The target is Immunity protein 10 from Flavobacteriales.

Target sequence: MTTMNFQCEELTISDEELGCTIIFSDSKSADDQFKTIDEIMNSEEKYLLIQKTYPEDDFEHSYYHIESSESDTALDFEDKMIVRLNRDKFEISWSGDQLKIGLDLTNRELIDLKEILEVVFKERVIMKK

Starting minibinder sequence: MSVLEQLREEMKRIEDKKKDLDELQEKLFEALDEFKEKYPEEIDGSIYKRIALRISLRKSLIFFARQYVR

A model of the two together, with the target as the first chain:
């Protein structure tokens, strides 16, 4: 049985004027509203965050960022993120590092996540079987 | 002092006095705007947008704060 770095309990996709953010977290964000900042800052929450900042004009490049509680590895300039995705697993490799995240997505959630990765992040994401 | 280091110091200054993330978020936006006004050469539009995006979403704000407080 493949060992996962964590099991995703909440998938967040936010696409707004400034950029697009994808977050896999092992905790539900509804609980944070009742915590002090100190309680939140000391949390053992596991997560993966993938973010694209949209360019302001034609002379500005998109900026891509990846970050995780499970890795200190930054996305090297112009490196690709290699993704394998199905309803029960999200596997990602970048800049010499790798994470495996357990999922339990609905079919709609899977379609939406695939589309965001293939369309919004297509410059830096390569989808593999 | 970089923009990120100055925001980190502001975050530490207000951390112990805040009870929820909405107040932290508001203060960090205020600090970012004040810094952009005082040091326009250090905060171009791209840097401003990257930091604003990190602050704008609650979970992203939390992860941003942990990264610079530890």
């Amino acid at each position: 049985m493949t060992t996962m770095n964590f099991q995703c309990e909440e998938l967040t996709i936010s696409d707004e004027e400034l950029g697009c953010t994808i977050i896999f977290s092992d905790s539900k964000s509804a609980d944070d509203q009742f915590k002090t900042i100190d309680e939140i800052m000391n949390s053992e929450e596991k997560y993966l965050l993938i973010q694209k900042t949209y360019p302001e004009d034609d002379f500005e490049h998109s900026y891509y960022h990846i970050e995780s509680s499970e890795s200190d590895t930054a996305l090297d300039f112009e490196d690709k993120m290699i993704v394998r995705l199905n309803r029960d697993k999200f596997e990602i490799s970048w800049s010499g590092d790798q994470l495996k995240i357990g999922l339990d997505l609905t079919n709609r959630e899977l379609i939406d996540l695939k589309e965001i990765l293939e369309v919004v992040f297509k410059e830096r994401v390569i989808m593999k079987k | 002092m970089s923009v990120l280091e100055q925001l980190r110091e502001e975050m530490k200054r207000i951390e112990d006095k805040k009870k929820d993330l909405d107040e932290l978020q508001e203060k960090l936006f205020e600090a970012l705007d004040e810094f952009k006004e005082k040091y326009p050469e250090e905060i171009d539009g791209s840097i401003y947008k990257r930091i604003a995006l990190r602050i704008s979403l609650r979970k992203s704000l939390i992860f941003f704060a942990r990264q610079y407080v530890r």

All structures and binding effects here are computed from modelled interfaces, not measured.

## Trial 1: R50L

If R50L is made, binding is predicted to be far poorer than for the starting design, which remains the parent. Arg50, on binder helix 3, rests against target Thr53 and Tyr63, whereas the leucine variant cannot be placed reliably on the target. The shorter, uncharged side chain may be unable to span this partly polar surface.

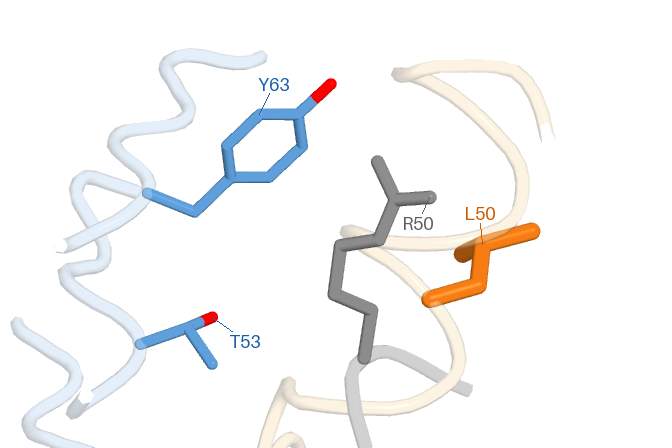
R50L beside target Thr53 and Tyr63, with the old side chain gray, the new one orange and target residues blue. The close-ups each come from a single predicted structure, whose polar contacts are dashed; a bond that most other predictions lack is treated as absent in the text.

## Trial 2: R66E

Against the parent, R66E is predicted to be far worse. Arg66, on binder helix 4, forms a salt bridge with target Glu45, lies against Met41 and hydrogen-bonds to the Ile40 backbone. The variant has no dependable binding mode. Glutamate cannot donate that hydrogen bond and probably repels Glu45.

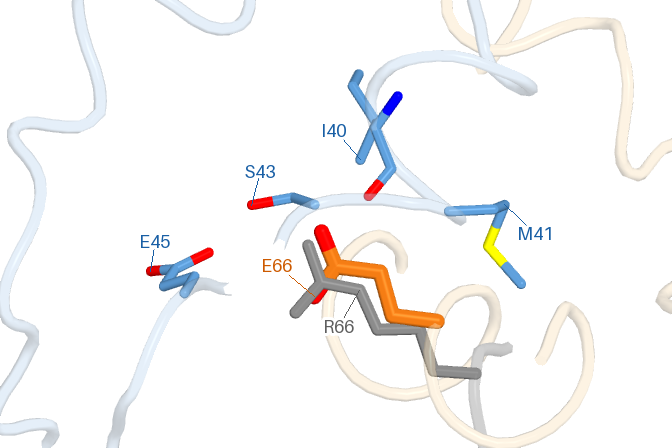
R66E laid onto the parent's pose, with target Ile40, Met41, Ser43 and Glu45.

## Trial 3: Q67R

The Q67R variant is modelled as a better binder and becomes the parent. Gln67, on binder helix 4, only grazes target Glu67, while arginine settles against it. Longer reach and a positive charge probably suit this acidic spot.

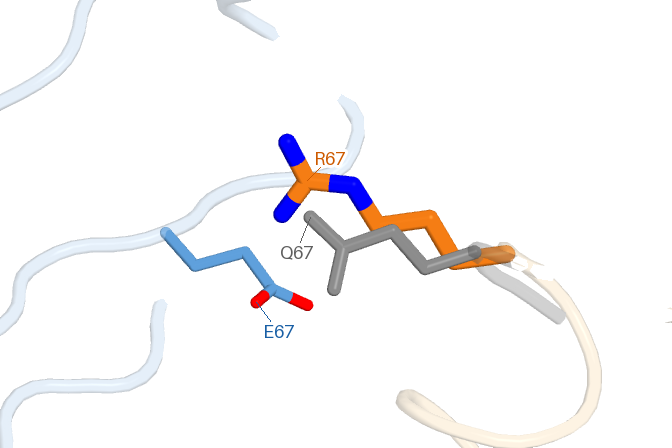
Q67R beside target Glu67.

## Trial 4: L53E+L57K

L53E+L57K renders the binder far less sticky in the prediction and is dropped. Leu53, on binder helix 3, nestles among target Glu16, Leu18, Gly19, Gln51 and Thr53, and Leu57, in the following loop, covers target Ser14 and Thr21. With both charged, no convincing complex emerges. Burying charges here is probably costly, though this trial cannot separate the two mutations.

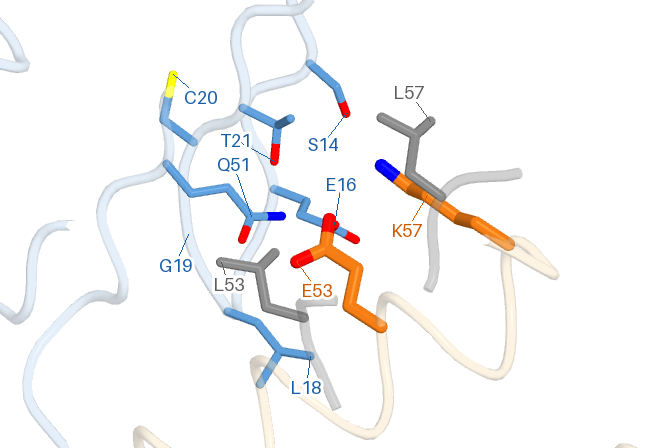
L53E+L57K laid onto the parent's pose, with target residues including Ser14, Glu16, Leu18, Thr21 and Gln51.

## Trial 5: R66P

Under R66P, predicted affinity falls sharply, so the parent stays. Binder Arg66 engages target Ile40, Met41 and Glu45, while the proline variant's placement is uncertain. Like glutamate, proline removes the positive charge and hydrogen-bond donors, and it may also distort helix 4.

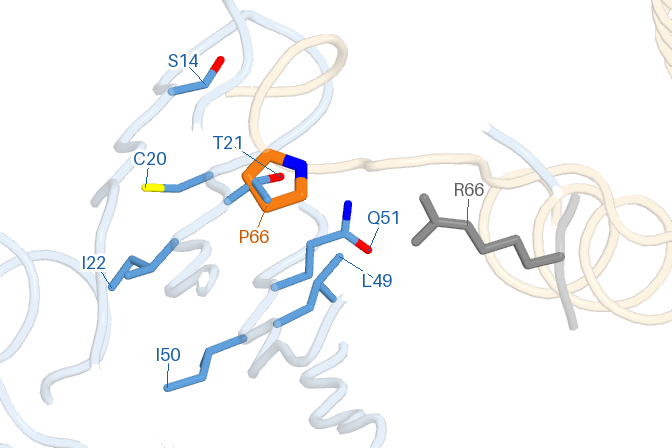
R66P laid onto the parent's pose, with target residues including Ser14, Thr21, Leu49 and Gln51.

## Trial 6: K18A

With K18A, binding is expected to be far better, and the mutation joins Q67R in the parent. Lys18, in a binder loop, has no lasting target contact, and alanine only brushes target Ile37. The gains lie elsewhere: binder Leu24 regains its starting contact with Ile37, and binder Arg66 and Arg67 hydrogen-bond to the backbones of target Met41 and Ser71, respectively. Removing a long, charged side chain near a hydrophobic patch may let the binder seat more closely.

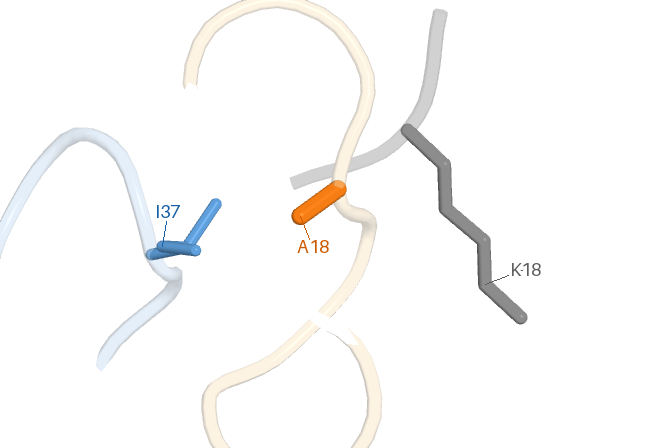
K18A beside target Ile37, with the previous binder laid onto the new pose.

## Trial 7: K59H

Relative to the parent, K59H is computed to be worse and is not kept. Lys59, on binder helix 4, lies against target Ser29 and Glu45 and forms salt bridges with Asp32 and Glu45. Histidine keeps the Ser29 contact but trades the salt bridges for a hydrogen bond to Glu45, and binder Arg66 loses its bond to the target Met41 backbone. These acidic residues appear to prefer a long, fully charged partner.

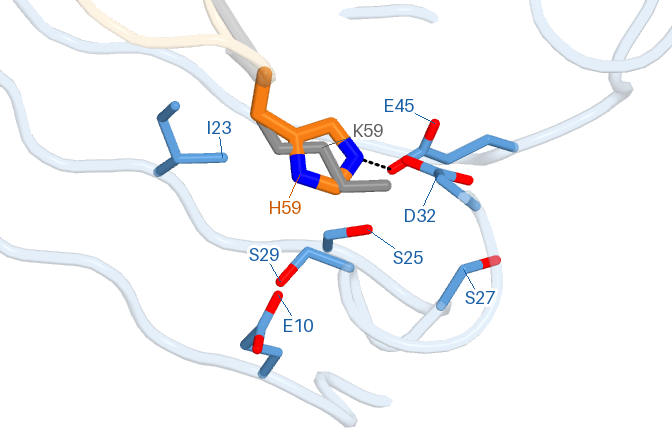
K59H among target residues including Ser27, Ser29, Asp32 and Glu45.

## Trial 8: G45H

The G45H variant is predicted to be a far worse binder than the parent and is set aside. Gly45, on binder helix 3, sits just within reach of target Glu56, and histidine leaves the complex without a trustworthy arrangement. There may be too little room for a ring, but the contacts do not establish a cause.

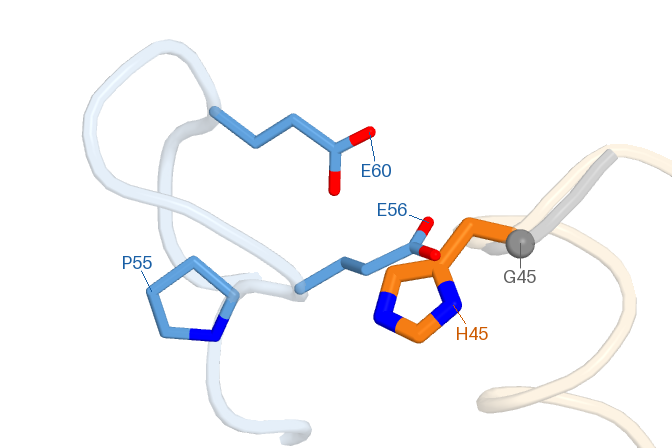
G45H laid onto the parent's pose, with target Pro55, Glu56 and Glu60.

## Trial 9: D20W

D20W makes the modelled binder far less sticky, leaving the parent unchanged. Asp20, in a binder loop, hardly meets target Ile37, whereas tryptophan presses against Ile37 and Met41 and the binder shifts. Binder Leu21 and Leu24 come away from target Ile40 and Ile37. Binder Lys49 swaps a hydrogen bond to the target Pro55 backbone for a salt bridge with Glu60, and binder Lys17 gains a bond to the target Asp32 backbone. The large ring seems to displace more useful packing than it adds.

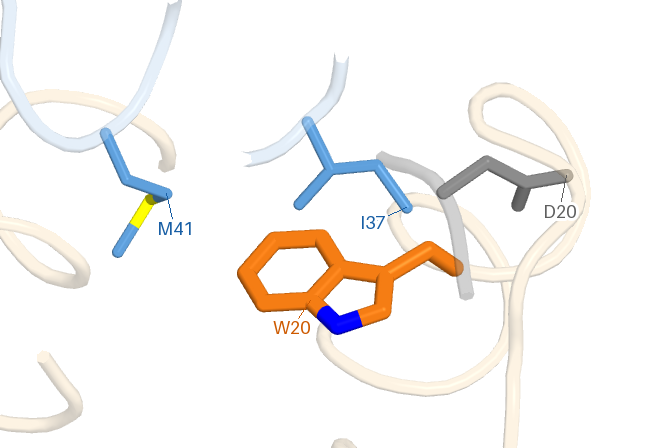
D20W beside target Ile37 and Met41.

## Trial 10: F63W

Under F63W, computed affinity moves far downward, and phenylalanine stays. Phe63, on binder helix 4, fits against target Ile23, Glu45 and Tyr47. Tryptophan keeps these neighbours and adds Leu49, but binder Ser60 and Arg66 lose their hydrogen bonds to target Gln51 and the Ile40 backbone, and binder Lys49 leaves target Glu56. The bigger ring may prop the surrounding interface apart.

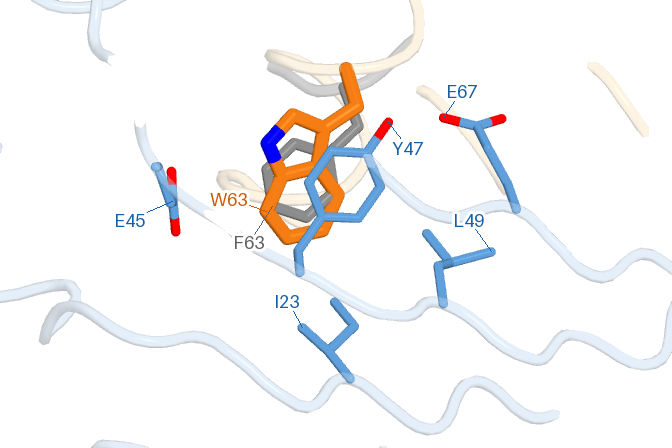
F63W with target Ile23, Glu45, Tyr47, Leu49 and Glu67.

## Trial 11: R50L

If R50L is made in the K18A+Q67R parent, predicted binding is again far poorer, and arginine stays. Where binder Arg50 lies along target Thr53 and Tyr63, leucine only skims them, along with Gln51 and His65. Binder Lys49 exchanges its bond to the target Pro55 backbone for a salt bridge with Glu60, and binder Lys59 gains hydrogen bonds to target Ser27. These adjustments apparently cannot make up for leucine's shorter reach.

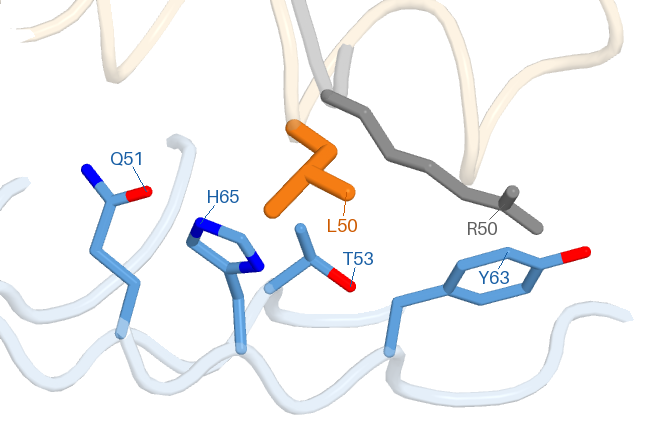
R50L with target Gln51, Thr53, Tyr63 and His65.

## Trial 12: L53F

Compared with the parent, L53F is predicted to be worse and is dropped. Phenylalanine retains the target neighbours of binder Leu53 and adds Cys20. However, binder Ser56 and Arg66 lose hydrogen bonds to target Glu16 and the Met41 backbone, and binder Lys59 no longer lies snugly against target Glu45. The site seems sized for leucine, with extra bulk disturbing other contacts.

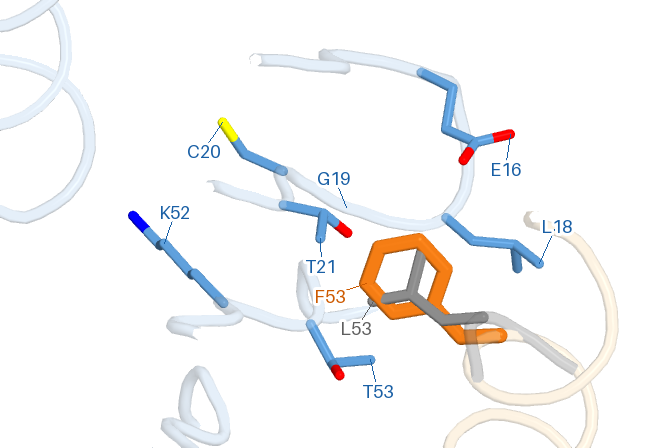
L53F among target residues including Glu16, Leu18, Gly19, Cys20 and Thr53.

## Trial 13: L24R+S60T

The L24R+S60T variant is expected to bind far worse than the parent and is not kept. Leu24, on binder helix 2, leans on target Ile37, and Ser60, on binder helix 4, hydrogen-bonds to target Gln51. The variant cannot be positioned with confidence. A charge beside Ile37 or an extra methyl group near Gln51 could be responsible, but neither mutation is tested alone.

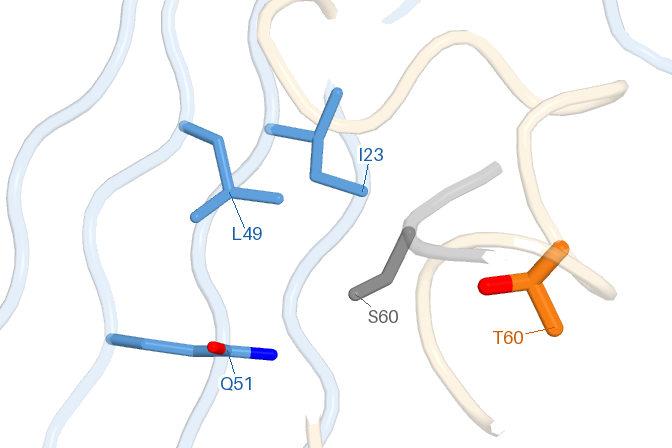
S60T from the double variant laid onto the parent's pose, with target Ile23, Leu49 and Gln51.

## Trial 14: L57K

L57K alone leaves the binder far less sticky in the model, so leucine is retained. Binder Leu57 covers target Ser14 and Thr21, while the lysine variant finds no reliable fit. Although these target residues are polar, covering them probably leaves a charge without enough water or an acidic partner. This mutation could account for trial 4 by itself, so the effect of L53E remains unknown.

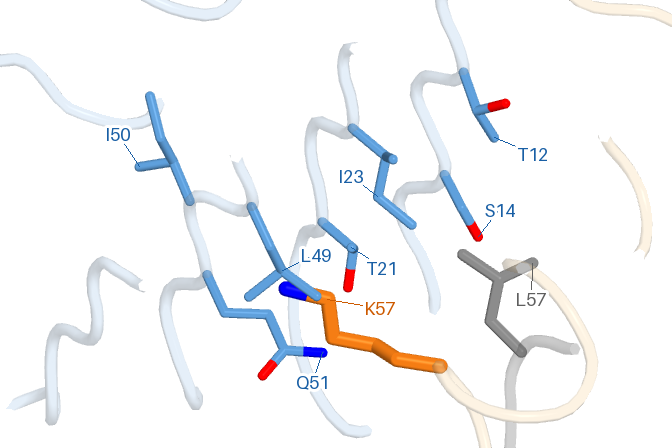
L57K laid onto the parent's pose, with target residues including Ser14, Thr21, Ile23 and Leu49.

## Trial 15: A18I+R66M

Under A18I+R66M, predicted affinity drops steeply, and the parent stands. Binder Ala18 lightly touches target Ile37, while binder Arg66 bonds to the target Ile40 and Met41 backbones and pairs with Glu45. The variant's bound geometry is unresolved. Methionine lacks arginine's charge and donors, as do the other replacements at 66, but added bulk at 18 may also contribute.

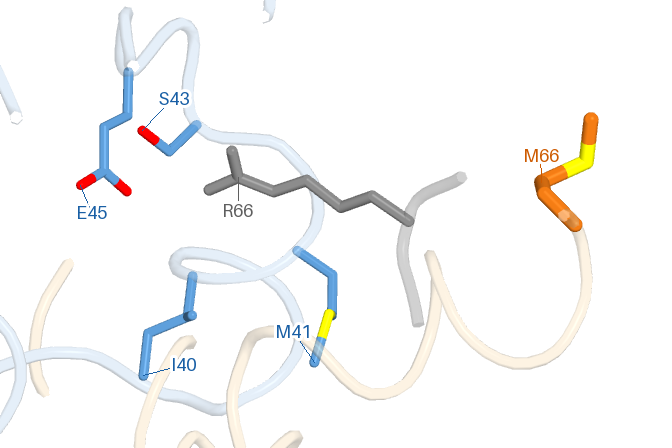
R66M from the double variant laid onto the parent's pose, with target Ile40, Met41, Ser43 and Glu45.

## Trial 16: S46E

If S46E is made, binding is expected to be far poorer, so serine stays. Ser46, on binder helix 3, makes only glancing contact with target Glu56 and Glu60, and the glutamate variant has no well-defined placement. Repulsion from these acidic residues is a plausible cause, perhaps with crowding.

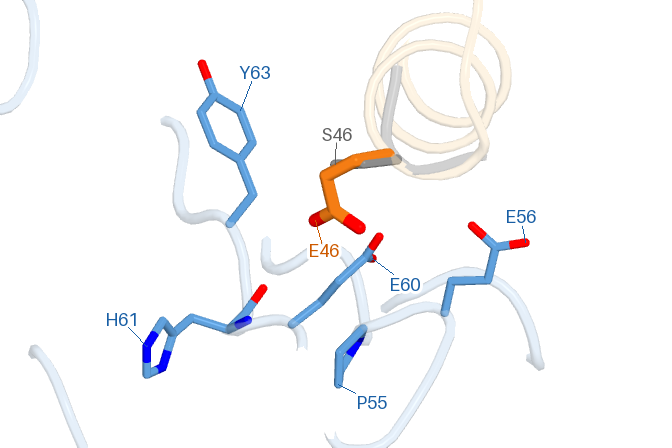
S46E laid onto the parent's pose, with target Pro55, Glu56, Glu60, His61 and Tyr63.

## Trial 17: E15K+V69L

Against the parent, E15K+V69L is predicted to be better, and both mutations are kept. Glu15, on binder helix 1, scarcely reaches target Met41, whereas lysine lies across Ile37 and Met41. Val69, in the binder's terminal loop, has no persistent contact in the parent, and leucine just brushes Met41. Binder Ile62 gains contact with target Asp32, and binder Arg66 with target Ile40 and Ser43. Meanwhile, binder Lys49 loses its contacts with target Pro55 and Glu56, and binder Lys59 its packing against target Glu45.

Lysine's long aliphatic stem may suit the hydrophobic patch, and the charge reversal may relieve repulsion from target Asp38, which lies near Glu15 in the starting design. Neither mutation can be credited alone.

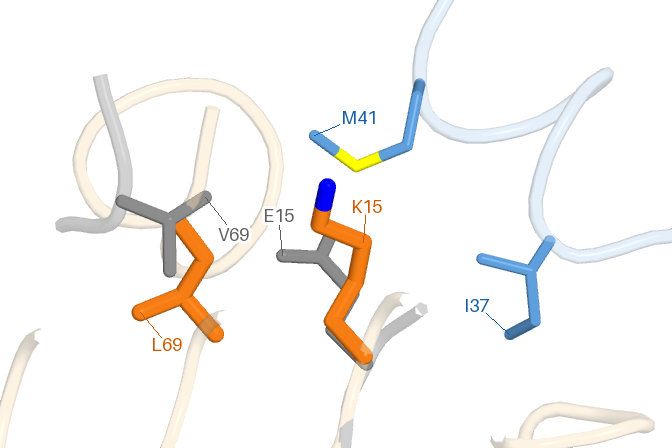
E15K+V69L beside target Ile37 and Met41.

## What the target wants from a binder

The best design carries E15K+K18A+Q67R+V69L and is predicted to bind far better than the start, with a confidently modelled interface.

Final sequence: MSVLEQLREEMKRIKDKAKDLDELQEKLFEALDEFKEKYPEEIDGSIYKRIALRISLRKSLIFFARRYLR

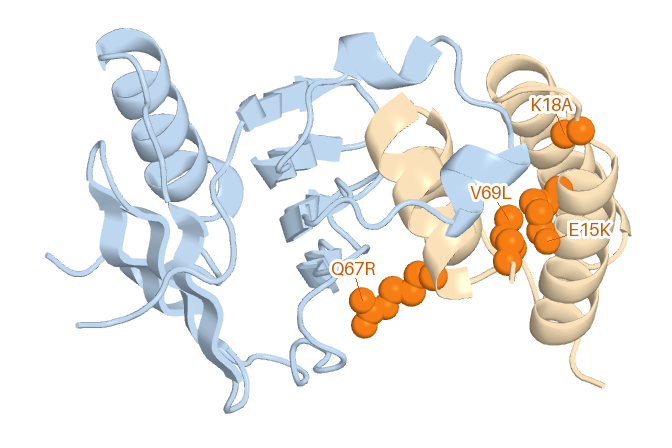
The final complex, with the target pale blue, the binder pale orange and the side chains changed by E15K+K18A+Q67R+V69L as orange spheres.

The predictions favor long, positive side chains on binder helix 4. In the final model, Lys59 pairs with target Asp32 and Glu45. Binder Arg66 lies against target Ile40, Met41 and Ser43 and bonds to the Glu45 backbone. Binder Arg67 rests on target Glu67, pairs with Asp72 and bonds to the Ser68 and Ser71 backbones. On binder helix 3, Arg50 supplies the reach to target Thr53 and Tyr63.

They also favor closely fitted hydrophobic residues: binder Leu53, Leu57 and Phe63 over the target's strands, and binder Leu21 and Leu24 against target Ile40 and Ile37. Small residues suit binder positions 18, 45 and 46, and Lys15 with Leu69 helps as a pair.

The predictions argue against larger rings at binder positions 20, 53 and 63, acidic residues at 46 or 66, and lysine at 18 or 57. A side chain that touches more of the target can still lower predicted affinity when contacts elsewhere are lost.